Researcher: Which surface of this Cytophagales sulfurtransferase does the binder, an antibody Fv, cover?

The target sequence is: MKQIIEIELFDIEKLKNFLVVDIREREEFLEKNIGGINIPAHEITTRIAEIEAKENLVIVCSNGLRSSIMARVIHKKIPTANVYHLSEGIFQ

The starting Fv is: VH: QITLKESGPTLVKPTQTLTLTCTVSGFSKKSRHYHWIRQPPGKALEWLGVIGRKRVNDYNAAFMSRLTITKDNSKNQVVLTMNNMDPVDTATYYCAREMRSTPSLAYWGQGTLVTVSS VL: DIQMTQSPSSLSASVGDRVTITCKASQDEEVFFAWYQQKPGKAPKLLIYDDDKKFTGVPDRFSGSGYGTDFTFTISSLQPEDIATYFCQQISIDGFTFGQGTKLEIK

Here is the predicted structure of the unmutated complex.
């Protein structure tokens, strides 16, 4: 099922074959992250090929707002992927 | 059933600081993002900013120098603070909450009139 | 810098007419639209989210669509209770922008 799905941080452990996409700026990612790839939000469209082949994507930001928006952007570009986002971001 | 209610109505003088409280009742167990929006008389809605569970995510750039949004989860309140009020800030102020999984504003307070005059 | 615009600013139509309101996005990609109805003295009510999805309880005569930069809100058969001001909202990573509104009146 190809959907946009809101999850909590601990639900990531239940996913298989997923890639975390952190949409924050590089300095924020380097300081603290939960792994995956860092693609700042303004670079997503030009760098979509780096995540295009993944079955399951988990889009994250600090508090969940930007990642909910970007999950929709990514799903439009990759309708074959399940796109998850953290409702409250990575800082719980 | 979610309900939101803004404090007020409020009269402030130019240069004073506005404080509005949005009290949320009948809430979901999940954290949600809360927005503040205003509407000057006879004009369009203006988005002010948003706060998530614990931290403010974004403010409208036009207001960010004088705008603070905070949250008190123990009282189920979202608080707007806006410094250096001016008569052009006279408007109805709304708090609103997103629907699940998308940042569209499904739940609105009734609104509160803020009047800024000498 | 291209601004999001809503048109028309006002519209007068008869009961039973098809009504169309348009918002032009500020950019080609990475935006979504919501549509709200606001009656005098009341808070806005969400009608359409994510471009074309109806919110719960919204009558079937209301619909939304989008292609390219053109986002459209339609009332298929205008009813007397549809008198209101309608607002679009562009949602993007850069923020939330409301249209100027369309005041809808019955002839």
């Amino acid at each position: 099922m190809k959907q946009i799905i809101e999850i909590e941080l601990f639900d990531i452990e239940k996913l298989k074959n997923f890639l975390v996409v952190d949409i924050r700026e590089r300095e924020e990612f380097l300081e603290k992250n939960i792994g995956g790839i860092n693609i700042p939000a303004h670079e997503i469209t030009t760098r979509i090929a780096e995540i295009e082949a993944k079955e399951n994507l988990v889009i994250v930001c600090s508090n969940g707002l930007r990642s909910s928006i970007m999950a929709r952007v990514i799903h439009k570009k990759i309708p074959t992927a399940n796109v998850y986002h953290l409702s409250e971001g990575i800082f719980q | 059933q979610i309900t939101l209610k803004e404090s007020g109505p409020t009269l402030v003088k130019p240069t004073q600081t506005l404080t509005l409280t949005c009290t949320v009742s009948g809430f979901s167990k999940k954290s949600r993002h809360y927005h503040w929006i205003r509407q000057p008389p006879g004009k369009a809605l203006e988005w002010l900013g948003v706060i998530g569970r614990k931290r403010v995510n974004d403010y409208n750039a036009a207001f960010m120098s004088r705008l603070t949004i905070t949250k008190d989860n123990s009282k189920n309140q979202v608080v707007l603070t806006m410094n250096n009020m001016d008569p052009v800030d006279t408007a109805t102020y709304y708090c609103a909450r997103e629907m699940r999984s998308t940042p569209s504003l499904a739940y609105w307070g009734q609104g509160t009139l803020v009047t800024v005059s000498s | 810098d291209i601004q999001m615009t809503q048109s028309p600013s006002s519209l007068s139509a008869s009961v039973g007419d098809r009504v169309t309101i348009t918002c032009k996005a500020s950019q080609d990609e990475e935006v979504f639209f919501a549509w709200y109805q606001q009656k005098p003295g009341k808070a806005p009510k969400l009608l359409i989210y994510d471009d074309d999805k109806k919110f719960t309880g919204v009558p079937d005569r209301f619909s939304g669509s989008g292609y390219g930069t053109d986002f459209t809100f339609t009332i298929s058969s205008l009813q007397p209770e549809d008198i209101a001001t309608y607002f679009c909202q562009q949602i993007s990573i850069d923020g939330f922008t409301f249209g100027q509104g369309t005041k809808l009146e019955i002839k």

Modeller: Mainly a helical face, where target Leu65, Ile69, Met70 and Val73 form a hydrophobic patch bordered by Arg72, Lys76 and Lys77. Target Glu6 and Glu88 offer acidic partners. All structures and binding effects here are computed, not measured. Binder residues carry HC or LC for heavy or light chain, unprefixed residues are the target's, and numbering is sequential along each chain.

Researcher: What does HC Asp58 to Gln do in CDR-H2?

Modeller: The modelled interface improves, and this variant becomes the incumbent, the design that further edits build on. The aspartate only grazes Leu65, the glutamine has no lasting partner, and HC Arg53 stops packing against Glu88. These contacts do not explain the gain.

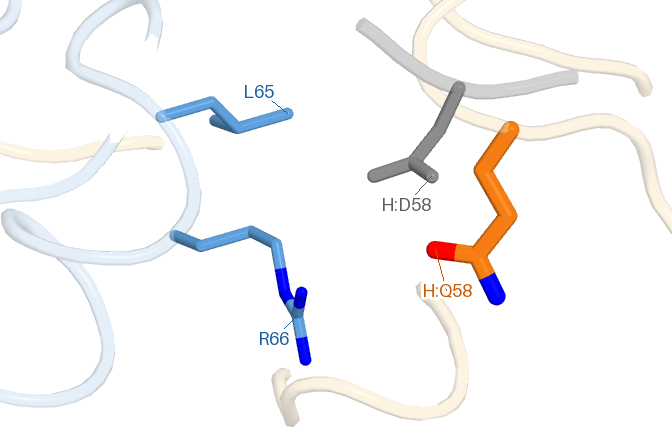
HC Asp58 to Gln near target Leu65 and Arg66, with the old side chain gray, the new one orange and target residues blue. In every panel, a dashed line is a polar contact in that particular model; the text goes by what most predictions agree on, which may be fewer bonds.

Researcher: And LC Glu29 to Asp, in CDR-L1?

Modeller: It is predicted to boost binding and is carried forward. Glutamate hydrogen-bonds to Thr45 and forms a salt bridge with Lys77; aspartate keeps only the bridge. Perhaps the shorter side chain gives up less freedom in pairing with the lysine.

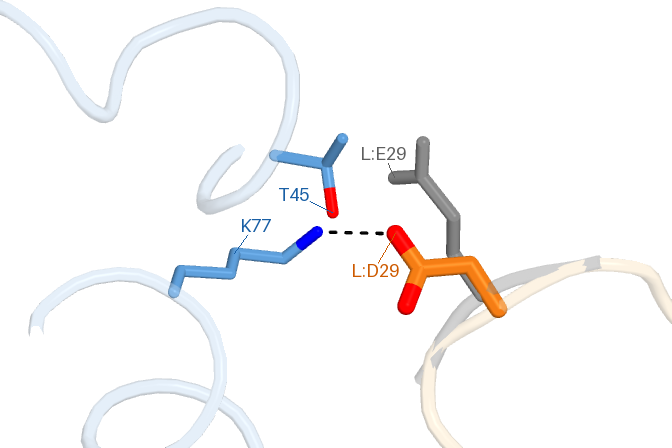
LC Glu29 to Asp beside target Thr45 and Lys77.

Researcher: How does HC Asn57 to Thr fare in CDR-H2?

Modeller: The modelled interaction gets weaker, so asparagine stays. Neither residue holds a steady target contact here, but packing is lost between HC Ser101 and Glu6 and between LC Phe96 and Leu65. The cost may be indirect, with branched threonine shifting neighboring loops.

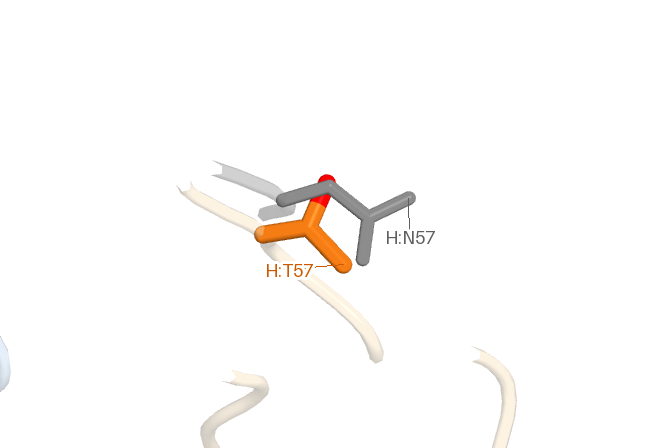
HC Asn57 to Thr, with no target residue close enough to draw.

Researcher: What about HC Arg53 to Gly, in the same loop?

Modeller: That is predicted to be neutral, and the incumbent stands. A salt bridge with Glu88 gives way to a glancing contact with Asn63. The bridge may contribute little overall, as is common when water competes for the charges.

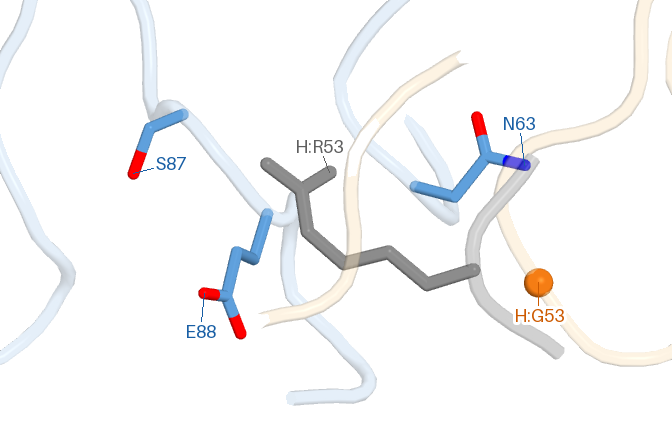
HC Arg53 to Gly with target Asn63, Ser87 and Glu88.

Researcher: And its neighbor, HC Lys54 to Arg?

Modeller: Expected affinity is about the same, so lysine remains. It has no stable target contact, while arginine merely brushes Phe91. A salt bridge between HC Arg32 and Glu6 disappears without an evident net cost.

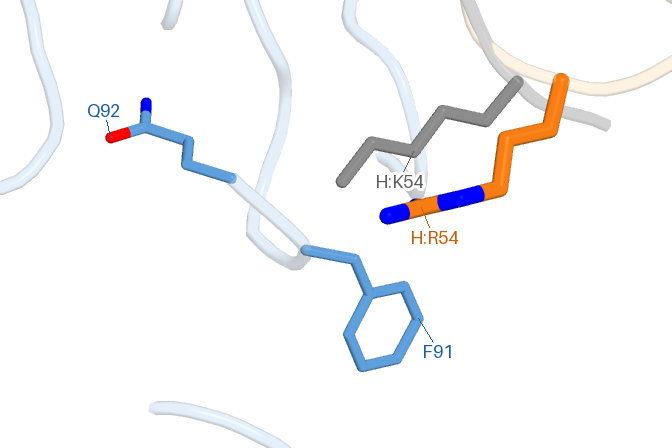
HC Lys54 to Arg near target Phe91 and Gln92.

Researcher: In CDR-L3, what follows from LC Phe96 to Arg?

Modeller: The modelled interface deteriorates sharply, and the edit is dropped. Phenylalanine lies against Leu65 and Ile69, whereas arginine scarcely reaches Ile69. The heavy chain gains some packing but loses contacts with Glu6 and the hydrogen bond from HC Thr102 to Arg72. The likely problem is putting a charge where an aromatic ring covers hydrophobic side chains.

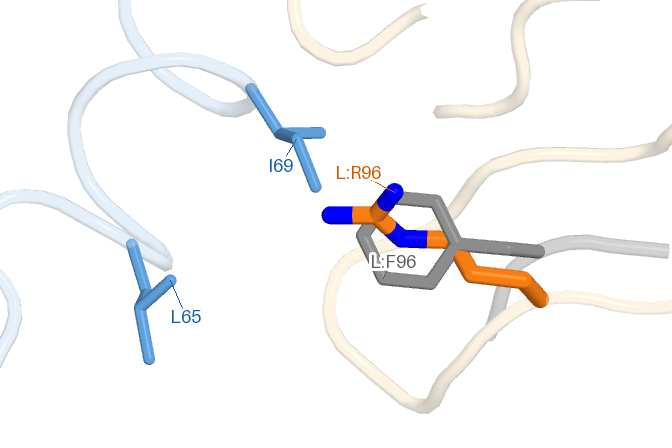
LC Phe96 to Arg beside target Leu65 and Ile69.

Researcher: What does LC Lys53 to Asn do in CDR-L2?

Modeller: It is expected to reduce affinity and is not kept. Neither side chain engages the target consistently. HC Ser101 loses its packing against Glu6, but the contacts offer no clear cause.

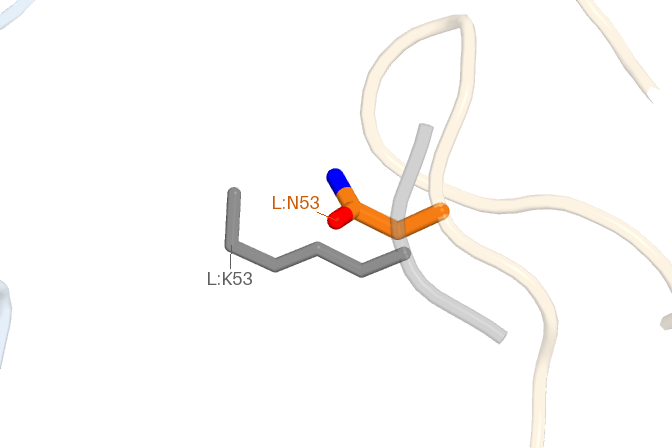
LC Lys53 to Asn, with no target residue near enough to show.

Researcher: How about LC Ile93 to Ala, in CDR-L3?

Modeller: This is predicted to diminish binding greatly, so isoleucine stays. It spans Ala41, Arg66 and Met70, while alanine reaches only Arg66. Heavy-chain contacts with Glu6 also go, as does the backbone hydrogen bond from LC Val31 to Lys76. A methyl group seems too small to fill this part of the interface.

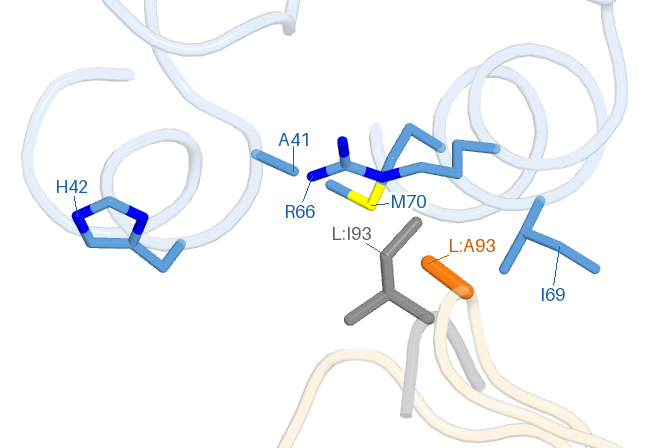
LC Ile93 to Ala among target Ala41, His42, Arg66, Ile69 and Met70.

Researcher: And LC Ile91 to Asp, in that loop too?

Modeller: The modelled interaction gets much weaker, leaving the incumbent in place. Packing against Ile69 is exchanged for a salt bridge with Arg72. Despite new packing elsewhere, HC Ser101 loses contacts with Glu6 and Arg72, and HC Arg53 its bridge to Glu88. The new ion pair probably cannot repay stripping water from a carboxylate beside Ile69.

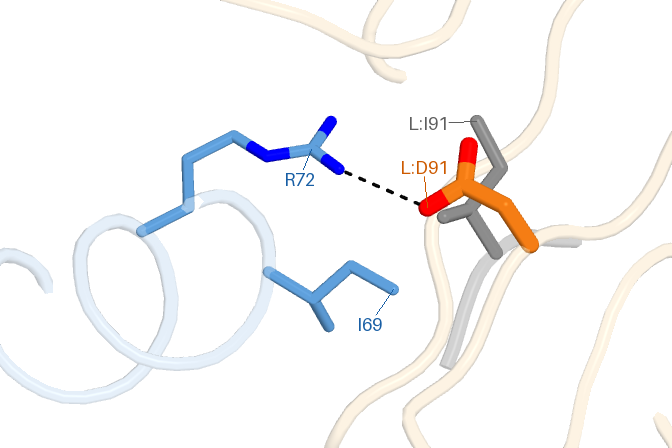
LC Ile91 to Asp with target Ile69 and Arg72.

Researcher: In CDR-H3, what happens with HC Pro103 to Asn?

Modeller: It is predicted to be deleterious, and proline is retained. Proline rests against Ile69; asparagine instead hydrogen-bonds to Ser68 and Arg72. HC Thr102 now bonds to Arg72 through its backbone, and LC Val31 loses its bond to Lys76. The proline ring may supply a shape and nonpolar fit that the added hydrogen bonds cannot replace.

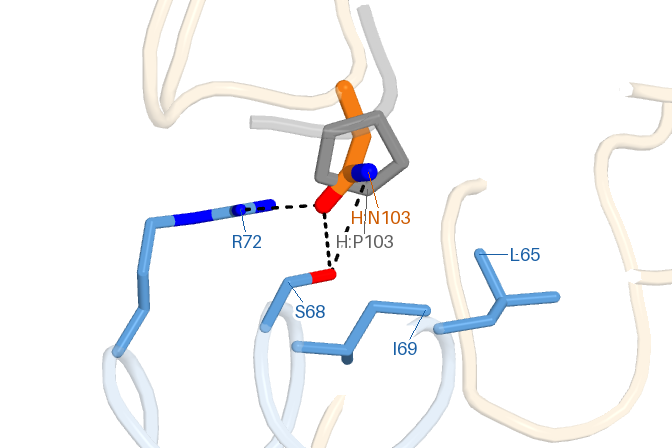
HC Pro103 to Asn near target Leu65, Ser68, Ile69 and Arg72.

Researcher: What about LC Phe32 to Val, in CDR-L1?

Modeller: Predicted binding hardly moves, so the incumbent stays. Phenylalanine contacts Ile69 and Arg72, valine only Arg72. HC Pro103 gains packing against Arg72, while HC Thr102 loses its bond there and HC Ser101 its packing with Glu6. A smaller hydrophobic residue apparently suffices.

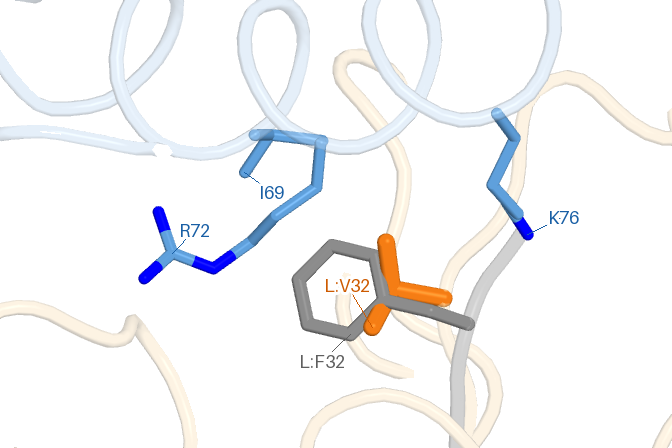
LC Phe32 to Val beside target Ile69, Arg72 and Lys76.

Researcher: How does a variant pairing HC His33 to Phe, in CDR-H1, with LC Glu30 to Asn, in CDR-L1, compare?

Modeller: The pair is expected to enhance affinity, and both edits enter the incumbent. Histidine lies against Leu65, while phenylalanine covers Asn63 and Gly64 as well. Asparagine preserves glutamate's hydrogen bond to Thr45 and packing with Val73, and adds a hydrogen bond to Lys77. HC Arg32 loses its bridge to Glu6. Broader aromatic packing or the added bond could help, but neither edit can be credited alone.

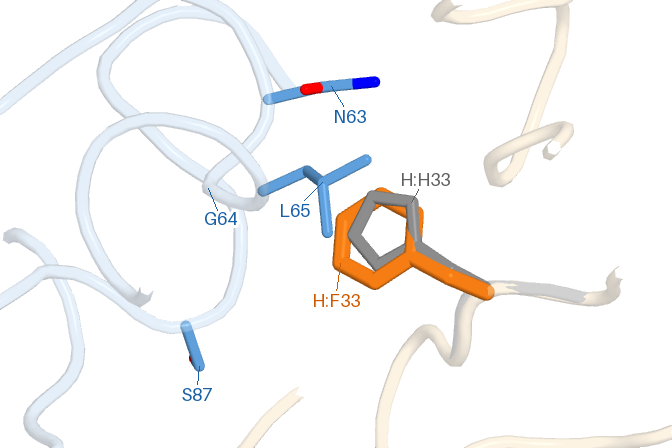
HC His33 to Phe with target Asn63, Gly64, Leu65 and Ser87.

Researcher: On this background, what does HC Lys54 to Arg do?

Modeller: It is again predicted to be neutral and is left out. Lysine grazes Gln92 and arginine finds no steady partner, suggesting that this position contributes little.

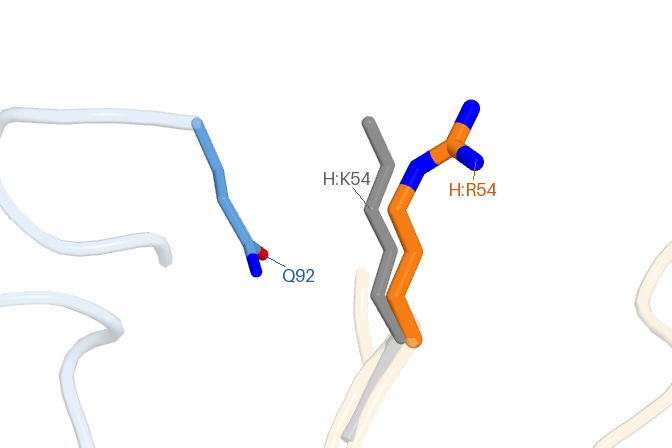
HC Lys54 to Arg near target Gln92.

Researcher: And LC Phe32 to Val on the same incumbent?

Modeller: The modelled interaction is about as strong as before, and phenylalanine stays. Valine again keeps Arg72 and gives up Ile69, while HC Pro103 picks up packing against Arg72, which may compensate.

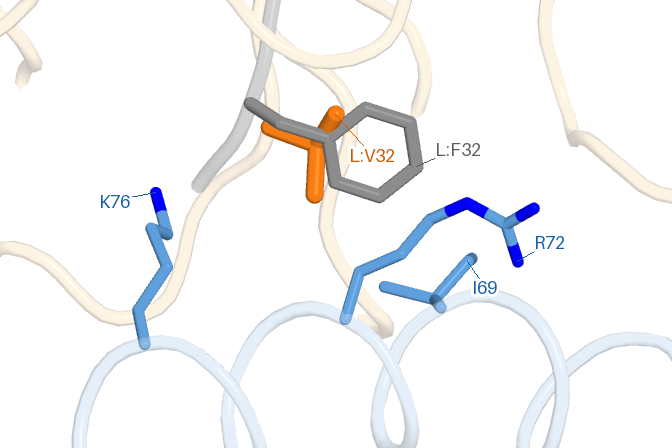
LC Phe32 to Val with target Ile69, Arg72 and Lys76.

Researcher: What comes of HC Lys30 to Asn, in CDR-H1?

Modeller: Expected affinity is essentially unchanged, so the edit is not adopted. Lysine forms a salt bridge with Glu8, and asparagine has no lasting contact. This ion pair also looks dispensable.

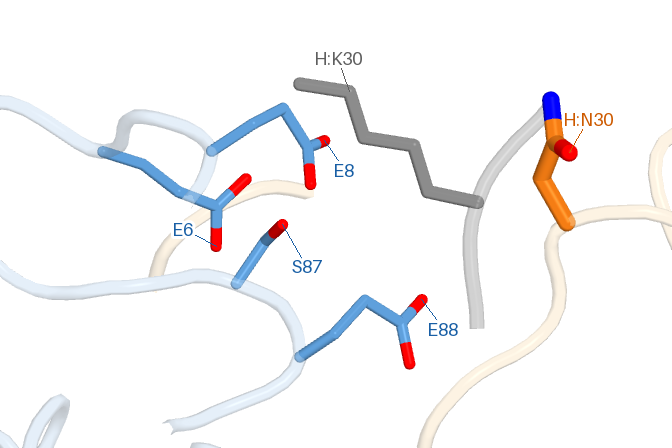
HC Lys30 to Asn near target Glu6, Glu8, Ser87 and Glu88.

Researcher: How does HC Pro103 to Val fare?

Modeller: The modelled interface deteriorates, and proline remains. Both residues contact Ile69, but hydrogen bonds from HC Thr102 to Arg72 and LC Asn30 to Lys77 vanish, although the light chain gains contacts with Thr45 and His42. Since polar and nonpolar replacements both fall short, proline's constraint on the loop backbone probably matters.

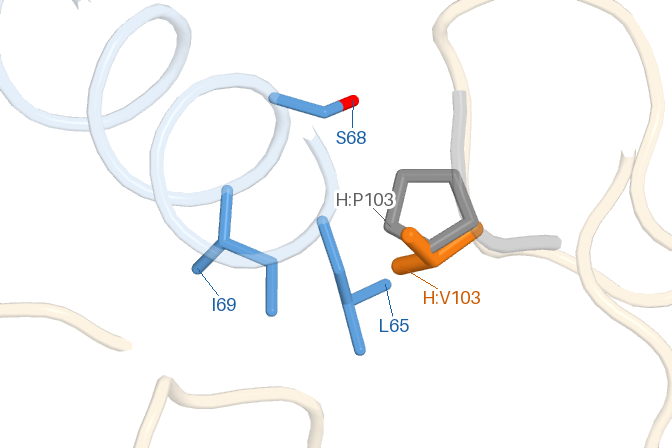
HC Pro103 to Val beside target Leu65, Ser68 and Ile69.

Researcher: What about HC Lys54 to Arg together with LC Asn30 to Leu?

Modeller: Together they are predicted to be neutral, and neither is kept. Arginine hydrogen-bonds to the backbone of Gln92, which lysine only skims. Leucine retains packing with Val73 but cannot make asparagine's bonds to Thr45 and Lys77. LC Asp29 takes up Thr45 and LC Ile93 reaches His42, so gains and losses may cancel.

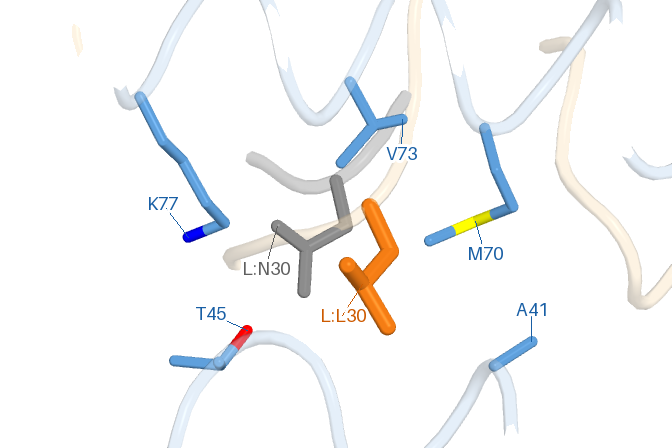
LC Asn30 to Leu among target Ala41, Thr45, Met70, Val73 and Lys77.

Researcher: Which design is best overall?

Modeller: The one carrying HC Asp58 to Gln, HC His33 to Phe, LC Glu29 to Asp and LC Glu30 to Asn. Its modelled interaction is much stronger than the starting design's, and its interface is predicted with confidence.

Its sequence is: VH: QITLKESGPTLVKPTQTLTLTCTVSGFSKKSRFYHWIRQPPGKALEWLGVIGRKRVNQYNAAFMSRLTITKDNSKNQVVLTMNNMDPVDTATYYCAREMRSTPSLAYWGQGTLVTVSS VL: DIQMTQSPSSLSASVGDRVTITCKASQDDNVFFAWYQQKPGKAPKLLIYDDDKKFTGVPDRFSGSGYGTDFTFTISSLQPEDIATYFCQQISIDGFTFGQGTKLEIK

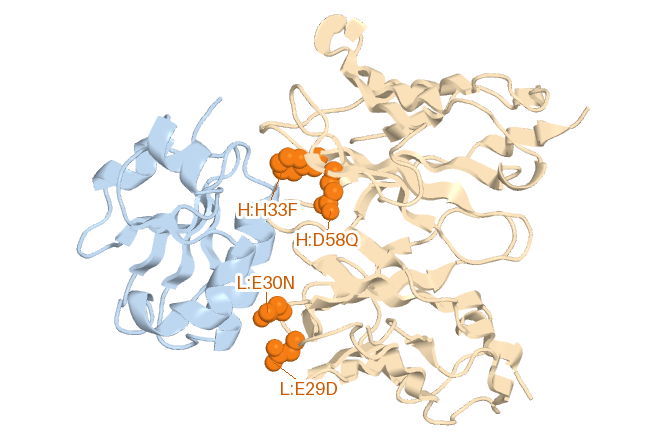
The final complex, with the target pale blue, the binder pale orange and side chains that differ from the start as orange spheres.

Researcher: So what does this target want from a binder?

Modeller: The predictions chiefly favor substantial hydrophobic side chains over the helical patch: LC Phe96 against Leu65 and Ile69, LC Ile91 against Ile69, and LC Ile93 against Ala41 and Met70. They also prefer the rigid HC Pro103 beside Ile69. Aromatic HC Phe33 over Leu65 and polar LC Asn30 at Thr45 and Lys77 are favored as a pair, along with the short, acidic LC Asp29 and, for unclear reasons, HC Gln58.

Along the basic border, LC Asp50 and LC Asp51 pair with Arg72 and Lys76 in the model, though no variant tests them. The salt bridges to Glu8 and Glu88 each appear optional, and LC Phe32 tolerates valine.

The predictions argue against charging or shrinking the hydrophobic CDR-L3 residues, or trading the packing of LC Ile91 or HC Pro103 for polar contacts. They also caution against treating residues without a steady contact as free to change, as the edits at HC Asn57 and LC Lys53 show.